A phenylalanine flanked by acidic residues and isoleucines marks the binding site considered here, on the bacterial cell shape determination protein CcmA. The binder is a 72-residue miniprotein. Every structure and outcome below is a computer prediction, and none is a measurement.

Target sequence: MNEEETEEDLSIPEETYETAAAPAAASKIDTSIFEENKKMSEEIEFDINDGPATDESSVITQGMTITGDITSEGSLDVIGTIQGNIAIRGKLTISGTINGDSKAGEIFADSAKITGEVCSSGSVKIGQASVILGNVSGTSAVIAGAVKGDIDVHGPVILDTSAIVMGDIKSKSVQINNGAVIEGHCSQCYADVSPTSFFQELKE

Starting binder: SPSRSRTVSVYRDDDDPNTFRFSITRNGRDVLAFRMKGEQALRNADGLRQLLAPYIGDKADEIVEFIRARLQ

Modelled complex:
Amino acid sequence: MNEEETEEDLSIPEETYETAAAPAAASKIDTSIFEENKKMSEEIEFDINDGPATDESSVITQGMTITGDITSEGSLDVIGTIQGNIAIRGKLTISGTINGDSKAGEIFADSAKITGEVCSSGSVKIGQASVILGNVSGTSAVIAGAVKGDIDVHGPVILDTSAIVMGDIKSKSVQINNGAVIEGHCSQCYADVSPTSFFQELKE
Amino acid sequence: SPSRSRTVSVYRDDDDPNTFRFSITRNGRDVLAFRMKGEQALRNADGLRQLLAPYIGDKADEIVEFIRARLQ
Repeated sequence: MNEEETEEDLSIPEETYETAAAPAAASKIDTSIFEENKKMSEEIEFDINDGPATDESSVITQGMTITGDITSEGSLDVIGTIQGNIAIRGKLTISGTINGDSKAGEIFADSAKITGEVCSSGSVKIGQASVILGNVSGTSAVIAGAVKGDIDVHGPVILDTSAIVMGDIKSKSVQINNGAVIEGHCSQCYADVSPTSFFQELKE
Repeated sequence: SPSRSRTVSVYRDDDDPNTFRFSITRNGRDVLAFRMKGEQALRNADGLRQLLAPYIGDKADEIVEFIRARLQ
């Protein structure tokens, strides 16, 4: 008989098996402990002690869907779908779909579909095939795609030839290239010259 | 030199048992955090690996297997 037990192994008769019949206390396996251990294994956790993370740049590939907020200290390239809010310290490049608000140091939308606010602490570039349903803000913007919402840029805004904008534009300067289409009000309210003040000073 | 250690945690969402939460922190701050349905994670395991690899390298494979074991 194999000293080693294999409690289910009928081919190795361990004669004394109270085995089977091992003392009830000794052979008793508490399934509640087993169930609790299974619950406790519902989380995986690592500590990674590698050298400096010098390039935190990630891609959300086509076919991926992220539900909820995504935050990153690096840059992110979104080809897939995000249903939730994005907060990126670096550059956010989008060619997929976003349903939620986006915040980044720099935003480039190329063939993107975005429903929500687009907020850059720096530049925003919206390529020709992109569609934004929401407000756009930043310190500069070049728009060749479609935006339905208000544009609030503390700096220059360029509406390129293919741009379609439905909403109001607030900027320091605005350039509208031949072919761009606008339905809304443009105000260069961040310019150094105040038309209102200029004409008010012409009164007594 | 500052600590480069990162803690990675993956677990089921409290409100949707088919959704997993992913959290990567460094020095107590979120470096990457998101949620993803487990079936979508398995269907696009290569994409999940590419998303996580800059932070955890080959450990991404262990996360895929963790999710697979829990979806039956």

In the starting model, the binder's first strand pairs with the target strand carrying Ile44, Phe46 and Ile48, while its third strand pairs with target Thr67, Thr71 and Glu73. The binder's second helix lies against target Ile60 and Met64, and its third helix covers target Phe46. Each mutant is built on the best design so far, initially the starting binder, and is compared with it. All changed residues belong to the binder.

The first mutant, Val8 to Ile with Val10 to Met, likely loses on binding. Both positions lie in the first strand and keep their backbone hydrogen bonds and packing, position 8 with target Phe46 and position 10 with target Ile44. These contacts do not explain the loss, and the pair is dropped.

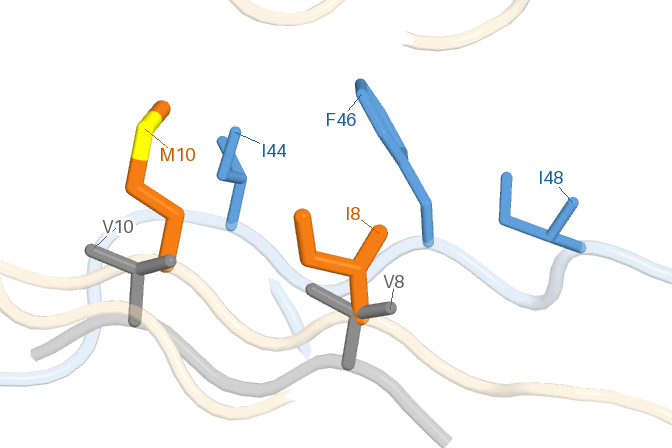
Val8 to Ile and Val10 to Met near target Ile44, Phe46 and Ile48, with old side chains gray, new ones orange and target residues blue. These views use one predicted model apiece and draw its polar contacts as dashes; the discussion ignores those that don't recur across predictions.

For Arg26 to Leu, Asp30 to Ala, Leu32 to His and Phe66 to Tyr together, we would expect much weaker binding. The model finds no reliable placement for this mutant. Previously, Leu32 in the third strand rested on target Ile70, and Phe66 in the third helix on target residues 42 to 44, while the other two made only glancing contact. More polar groups may suit those packed sites poorly, though no single change can be blamed.

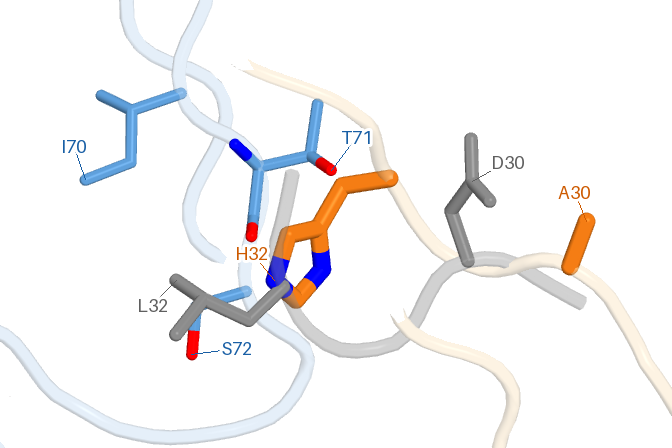
Leu32 to His and Asp30 to Ala, laid onto the earlier pose near target Ile70, Thr71 and Ser72.

With Gln40 to Glu, in the first helix, modelled binding rises. The glutamine grazed target Thr65, and the glutamate also reaches target Thr67. A carboxylate can accept hydrogen bonds from threonines, but the contacts here are too faint to explain the gain, and several others are lost elsewhere. Glu40 is carried forward.

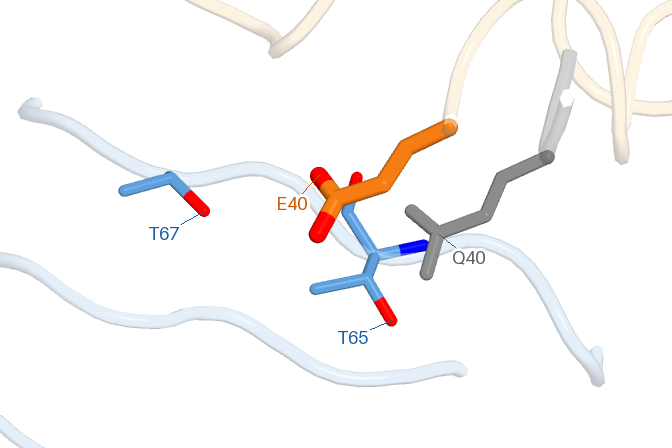
Gln40 to Glu beside target Thr65 and Thr67.

Relative to this new baseline, Arg26 to Asn with Leu48 to Val lowers predicted affinity. Position 26, in the second strand, skims target Glu73 either way. Leu48 in the second helix packed against target Met64, which the shorter valine hardly reaches. The binder shifts, and its third strand loses backbone bonds to target residues 71 to 73, plausibly accounting for the decline.

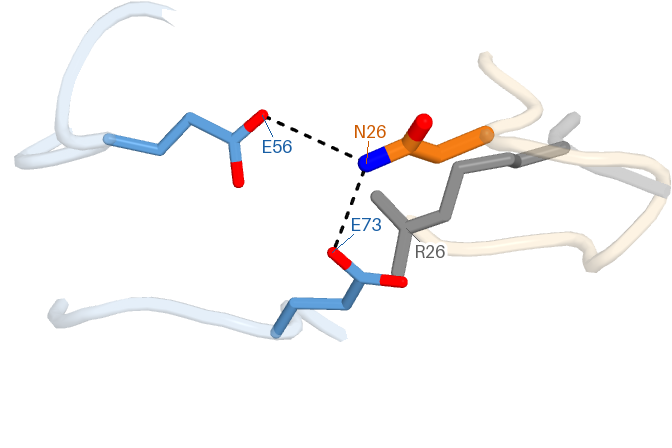
Arg26 to Asn near target Glu56 and Glu73, with the old binder laid onto the new pose.

Given Val8 to Ile, Asp30 to Leu, Leu32 to Val and Arg35 to Ser, the binder's hold is predicted to loosen. Ile8 keeps the contacts with target Phe46, positions 30 and 32 touch the target only lightly before and after, and Ser35 gains a hydrogen bond to the backbone of target Thr67. The cost may lie elsewhere, since binder Val31 loses its bond to target Ser72, and binder Ser9 and Gln50 lose packing.

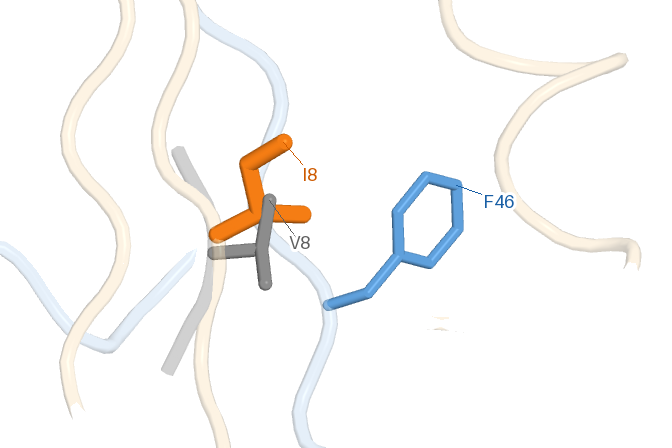
Val8 to Ile beside target Phe46, with the old binder laid onto the new pose.

With Val10 to Leu, Gln50 to His, Pro54 to Asp and Ile63 to Val, binding probably deteriorates sharply. Leu10 loses the backbone pairing and packing with target Ile44. In the helices, His50 leaves target Thr61 and Val63 leaves target Phe46. A new hydrogen bond from Asp54 to target Ser58 apparently cannot offset a frayed strand and thinner hydrophobic cover.

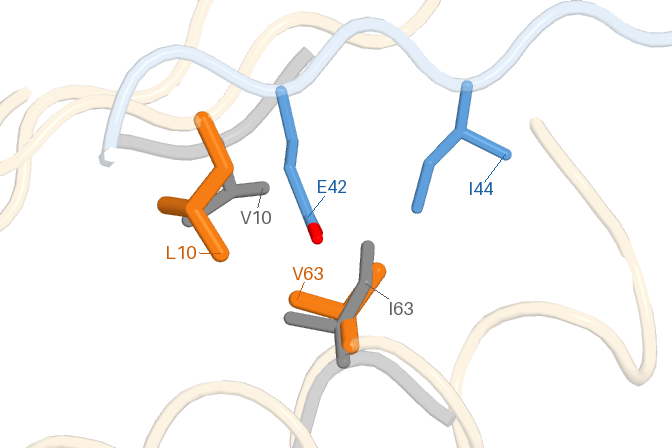
Val10 to Leu and Ile63 to Val near target Glu42 and Ile44, with the old binder laid onto the new pose.

Against the best design so far, Arg29 to Asp likely loses on binding. This third-strand arginine formed a salt bridge with target Glu73, despite lying near target Arg89. The aspartate makes no lasting contact, and the binder's second helix loses packing on target Met64. Attraction to the glutamate seems to matter more than repulsion from the target's arginine.

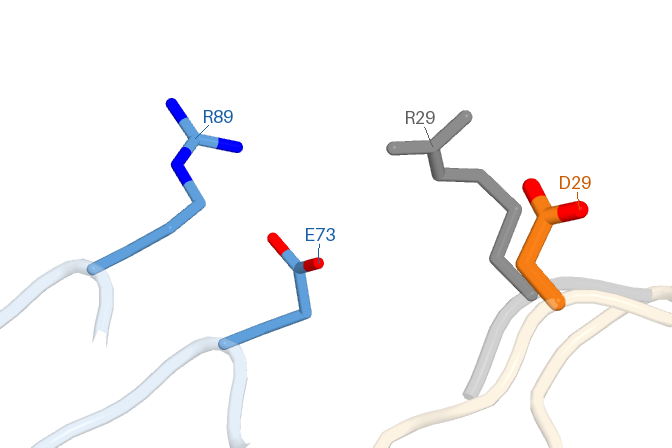
Arg29 to Asp near target Glu73 and Arg89.

For Leu32 to Lys with Glu40 to Gly, we would expect far weaker binding, and no dependable pose emerges. Leu32 lay lightly against target Ser58 and residues 70 to 72, and Glu40 against target Thr65 and Thr67. Lysine may bring charge into a sheltered spot, while glycine removes a favorable side chain and could destabilize the first helix.

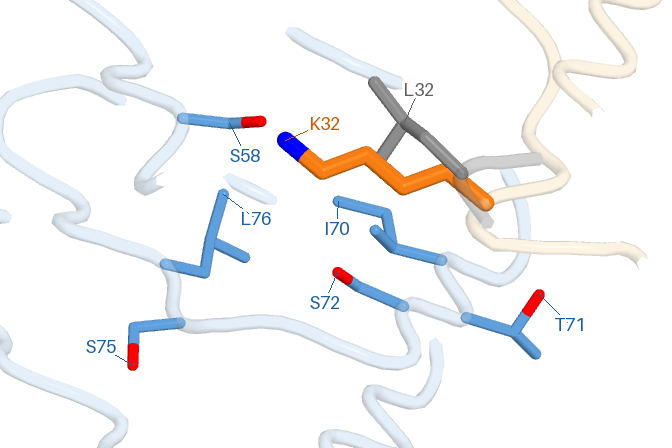
Leu32 to Lys, laid onto the earlier pose near target Ser58, Ile70, Thr71 and Ser72.

With Tyr55 to Leu and Phe66 to Thr, modelled binding drops. Leucine packs against target Glu56 but cannot make the tyrosine's hydrogen bond to target Ser58. Threonine gives up the ring's contact with target residues 42 to 44 and only brushes target Ile33. The binder moves and its Val10 unpairs from target Ile44, suggesting that one or both rings help seat it.

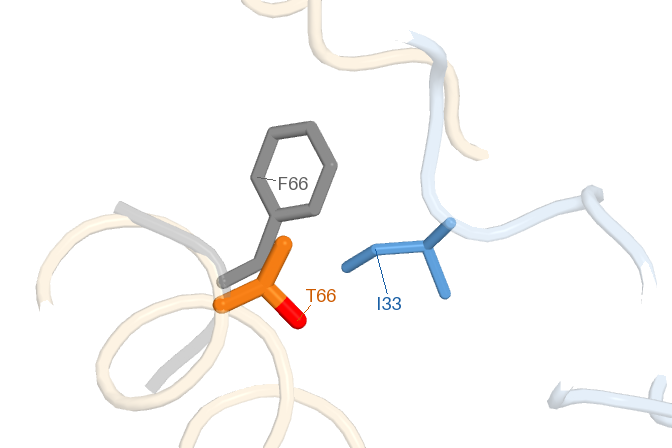
Phe66 to Thr near target Ile33, with the old binder laid onto the new pose.

Combining Val31 to Leu with Met36 to Asn, both in the third strand, greatly raises predicted affinity. Methionine packed against target Met64, whereas asparagine packs against target Ile66 and hydrogen-bonds to the backbone of target Thr65 and Thr67. A short amide is well suited to such backbone groups. Leu31 keeps the bond to target Ser72, while pairing with target Glu73 passes to binder Asp30. Both changes are kept, and their shares of the gain are unknown.

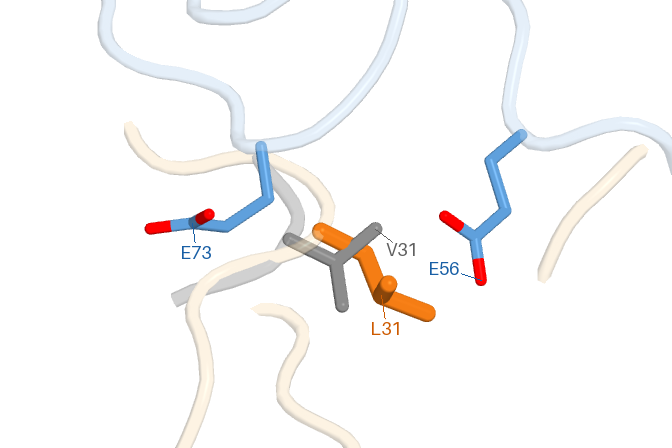
Val31 to Leu near target Glu56 and Glu73.

Given Val8 to Ile, Tyr11 to Arg, Ala45 to Pro and Lys59 to Tyr, the hold is predicted to tighten. Ile8 stays on target Phe46, Arg11 stays on target Glu43, and Pro45 remains clear of the target. Tyr59, in the third helix, inherits the lysine's packing on target Phe46 and Ile48. A ring may suit those hydrophobic partners better, as may a positive charge beside the glutamate. Binder Ile63 also gains contact with target Ile44, and all four changes are carried forward.

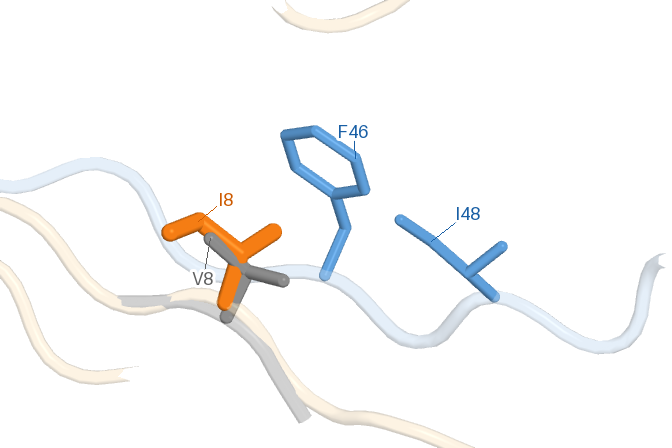
Val8 to Ile beside target Phe46 and Ile48.

With Asp30 to Pro and Gln50 to Arg, binding probably deteriorates. Position 50 packs against target Thr61 either way. Proline, which has no backbone NH to donate, loses the aspartate's pairing with target Glu73, and binder Phe34 comes away from target Ile66.

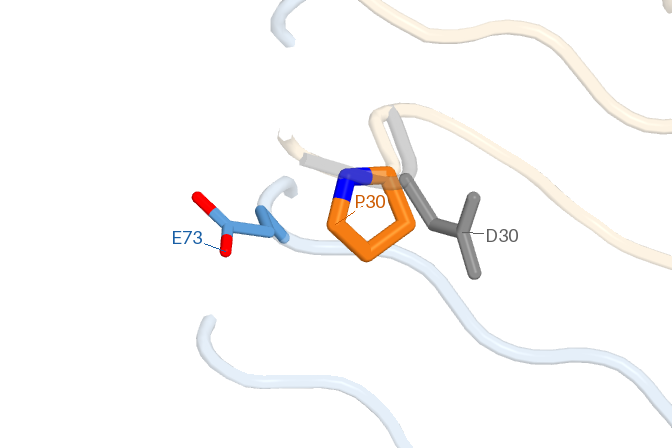
Asp30 to Pro near target Glu73, with the old binder laid onto the new pose.

Against the best design so far, Arg4 to Glu with Tyr55 to Val likely loses by a wide margin. Arg4, in the loop before the first strand, rested on target Pro52, while the glutamate makes only marginal contacts and may be repelled by this acidic region. Val55 loses the hydrogen bond to target Ser58. The binder shifts, and its Arg35 loses a salt bridge to target Asp69.

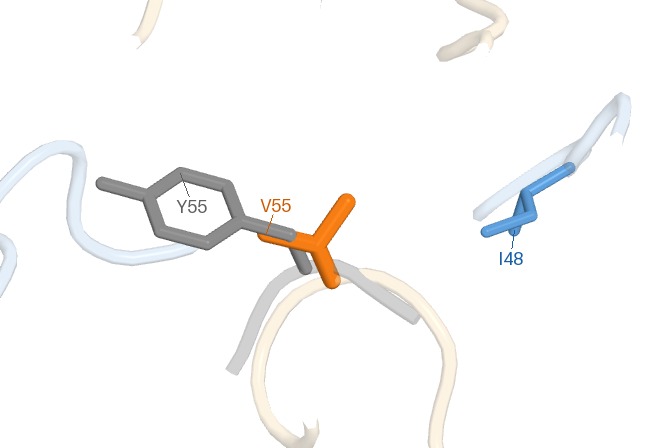
Tyr55 to Val near target Ile48, with the old binder laid onto the new pose.

For Gln50 to Arg alone, we would expect binding on par with the best design so far. Both side chains pack against target Thr61, and the change is not adopted. The tie points to proline as the likely liability in the earlier mutant that paired Arg50 with Pro30.

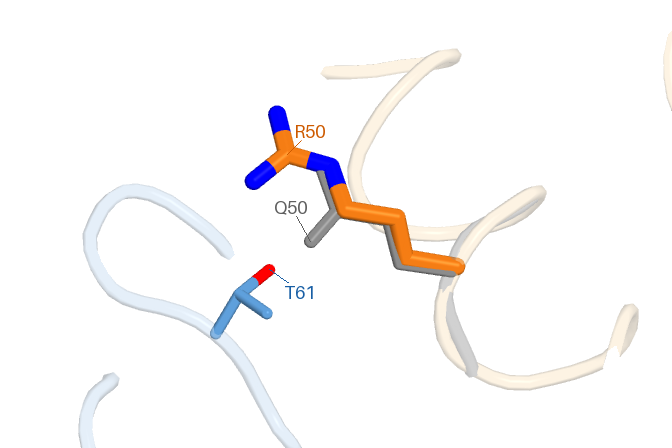
Gln50 to Arg beside target Thr61, with the old binder laid onto the new pose.

With Arg6 to Tyr, Val10 to Ile, Arg11 to Tyr and Asp30 to Asn, modelled binding drops steeply. Asn30 adds bonds to target Thr71 and Glu73, but the first strand comes loose. Tyr6 still touches target Ile48 but loses the backbone pairing with it, along with bonds to target Asp50 and Gly51. Ile10 unpairs from target Ile44, and Tyr11 moves from target Glu43 to Ser41. This disruption probably outweighs the added bonds.

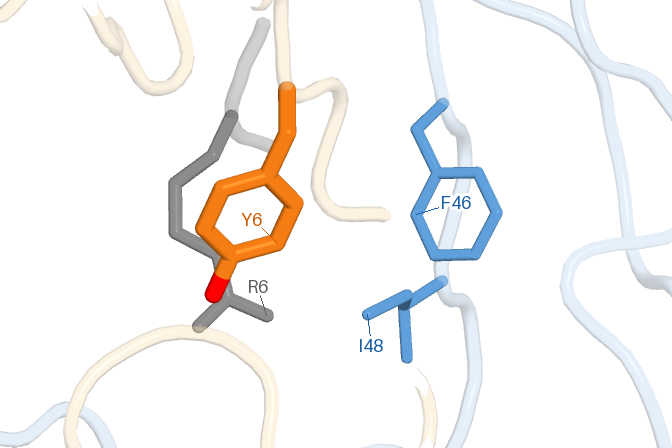
Arg6 to Tyr near target Phe46 and Ile48, with the old binder laid onto the new pose.

Combining Asp30 to Asn with Pro54 to Gln raises predicted affinity. Asn30 keeps the backbone pairing with target Glu73, packs against it and adds hydrogen bonds there and to target Thr71, perhaps because a neutral amide sits more easily than aspartate beside a glutamate. In the second helix, Gln54 bonds to the backbone of target Ser57, where proline made no stable contact. Both changes are kept.

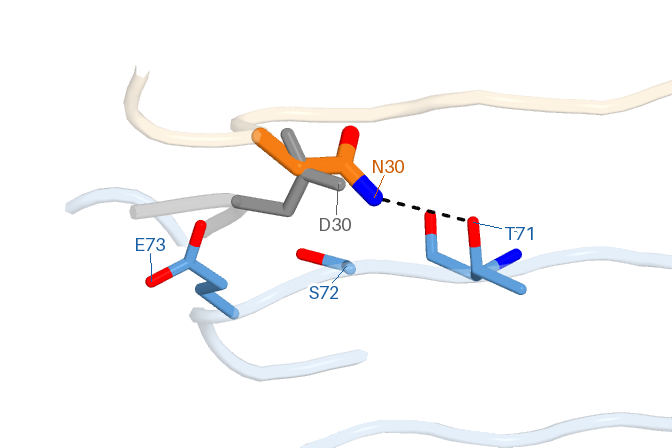
Asp30 to Asn beside target Thr71, Ser72 and Glu73.

Given Ser9 to Thr and Phe66 to Glu, the hold is predicted to loosen greatly. Position 9 trades packing on target Glu45 for Glu43. Glu66 retains only target Ile44 among the ring's partners and brings negative charge near target Glu42 and Glu43, a plausible source of repulsion. Binder Arg4 also loses its contacts with target Asp50 and Gly51.

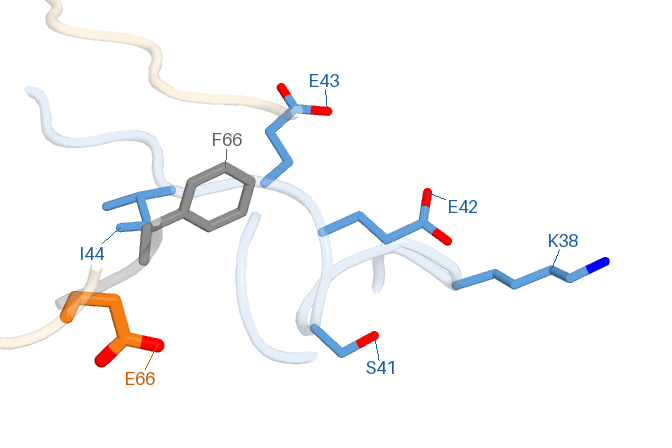
Phe66 to Glu near target Glu42, Glu43 and Ile44.

With Asn30 to Ser, Asn44 to Gln, Leu48 to Ile and Ile56 to Leu, binding probably deteriorates markedly. Ser30 stays paired with target Glu73 but loses the bonds to target Thr71. Gln44, in a loop, leaves target Gly63, and the binder's new Ile48 scarcely reaches target Met64. Leu56 adds target Phe46 to its packing on target Ile48, but the pose shifts. These conservative changes seem jointly to spoil the fit.

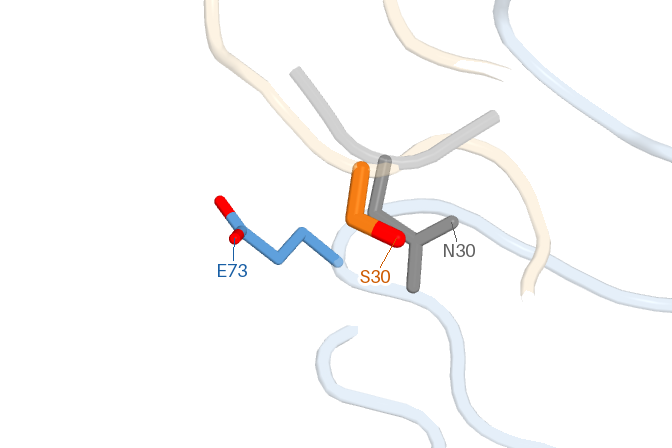
Asn30 to Ser beside target Glu73, with the old binder laid onto the new pose.

The best design overall carries Ile8, Arg11, Asn30, Leu31, Asn36, Glu40, Pro45, Gln54 and Tyr59. It is predicted to bind far better than the starting binder, with a confidently modelled interface.

Final binder: SPSRSRTISVRRDDDDPNTFRFSITRNGRNLLAFRNKGEEALRNPDGLRQLLAQYIGDYADEIVEFIRARLQ

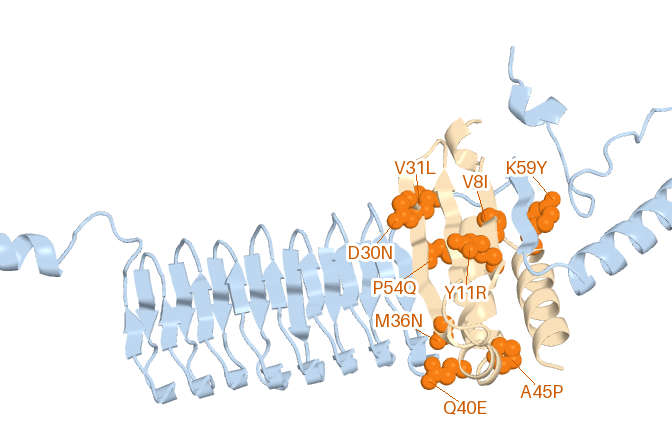
The final complex, with the target pale blue, the binder pale orange and side chains that differ from the start shown as orange spheres.

For this target, the predictions favor backbone pairing along both binder strands, with hydrophobic cover alongside. Binder Arg6, Ile8, Val10 and Arg12 pair with target Ile48, Phe46, Ile44 and Glu42, while binder Tyr59, Ile63 and Phe66 shield that strand. Binder Phe34 covers target Ile66 and Ile70, and leucines at 48 and 51 cover target Met64. The favored polar residues are arginines facing acidic groups, notably at binder position 29, amides at 30, 36, 44 and 54 that reach the target backbone, glutamate at 40 beside the target's threonines, and tyrosine at 55 bonded to target Ser58.

The predictions argue against acid at binder position 29 and, less directly, against proline at 30 and acid at 4 or 66. Every mutant that replaces binder Val10, Leu32, Leu48, Tyr55 or Phe66 fares worse in the model. Those changes always come with others, so keeping these residues is a reasonable precaution rather than a proven requirement.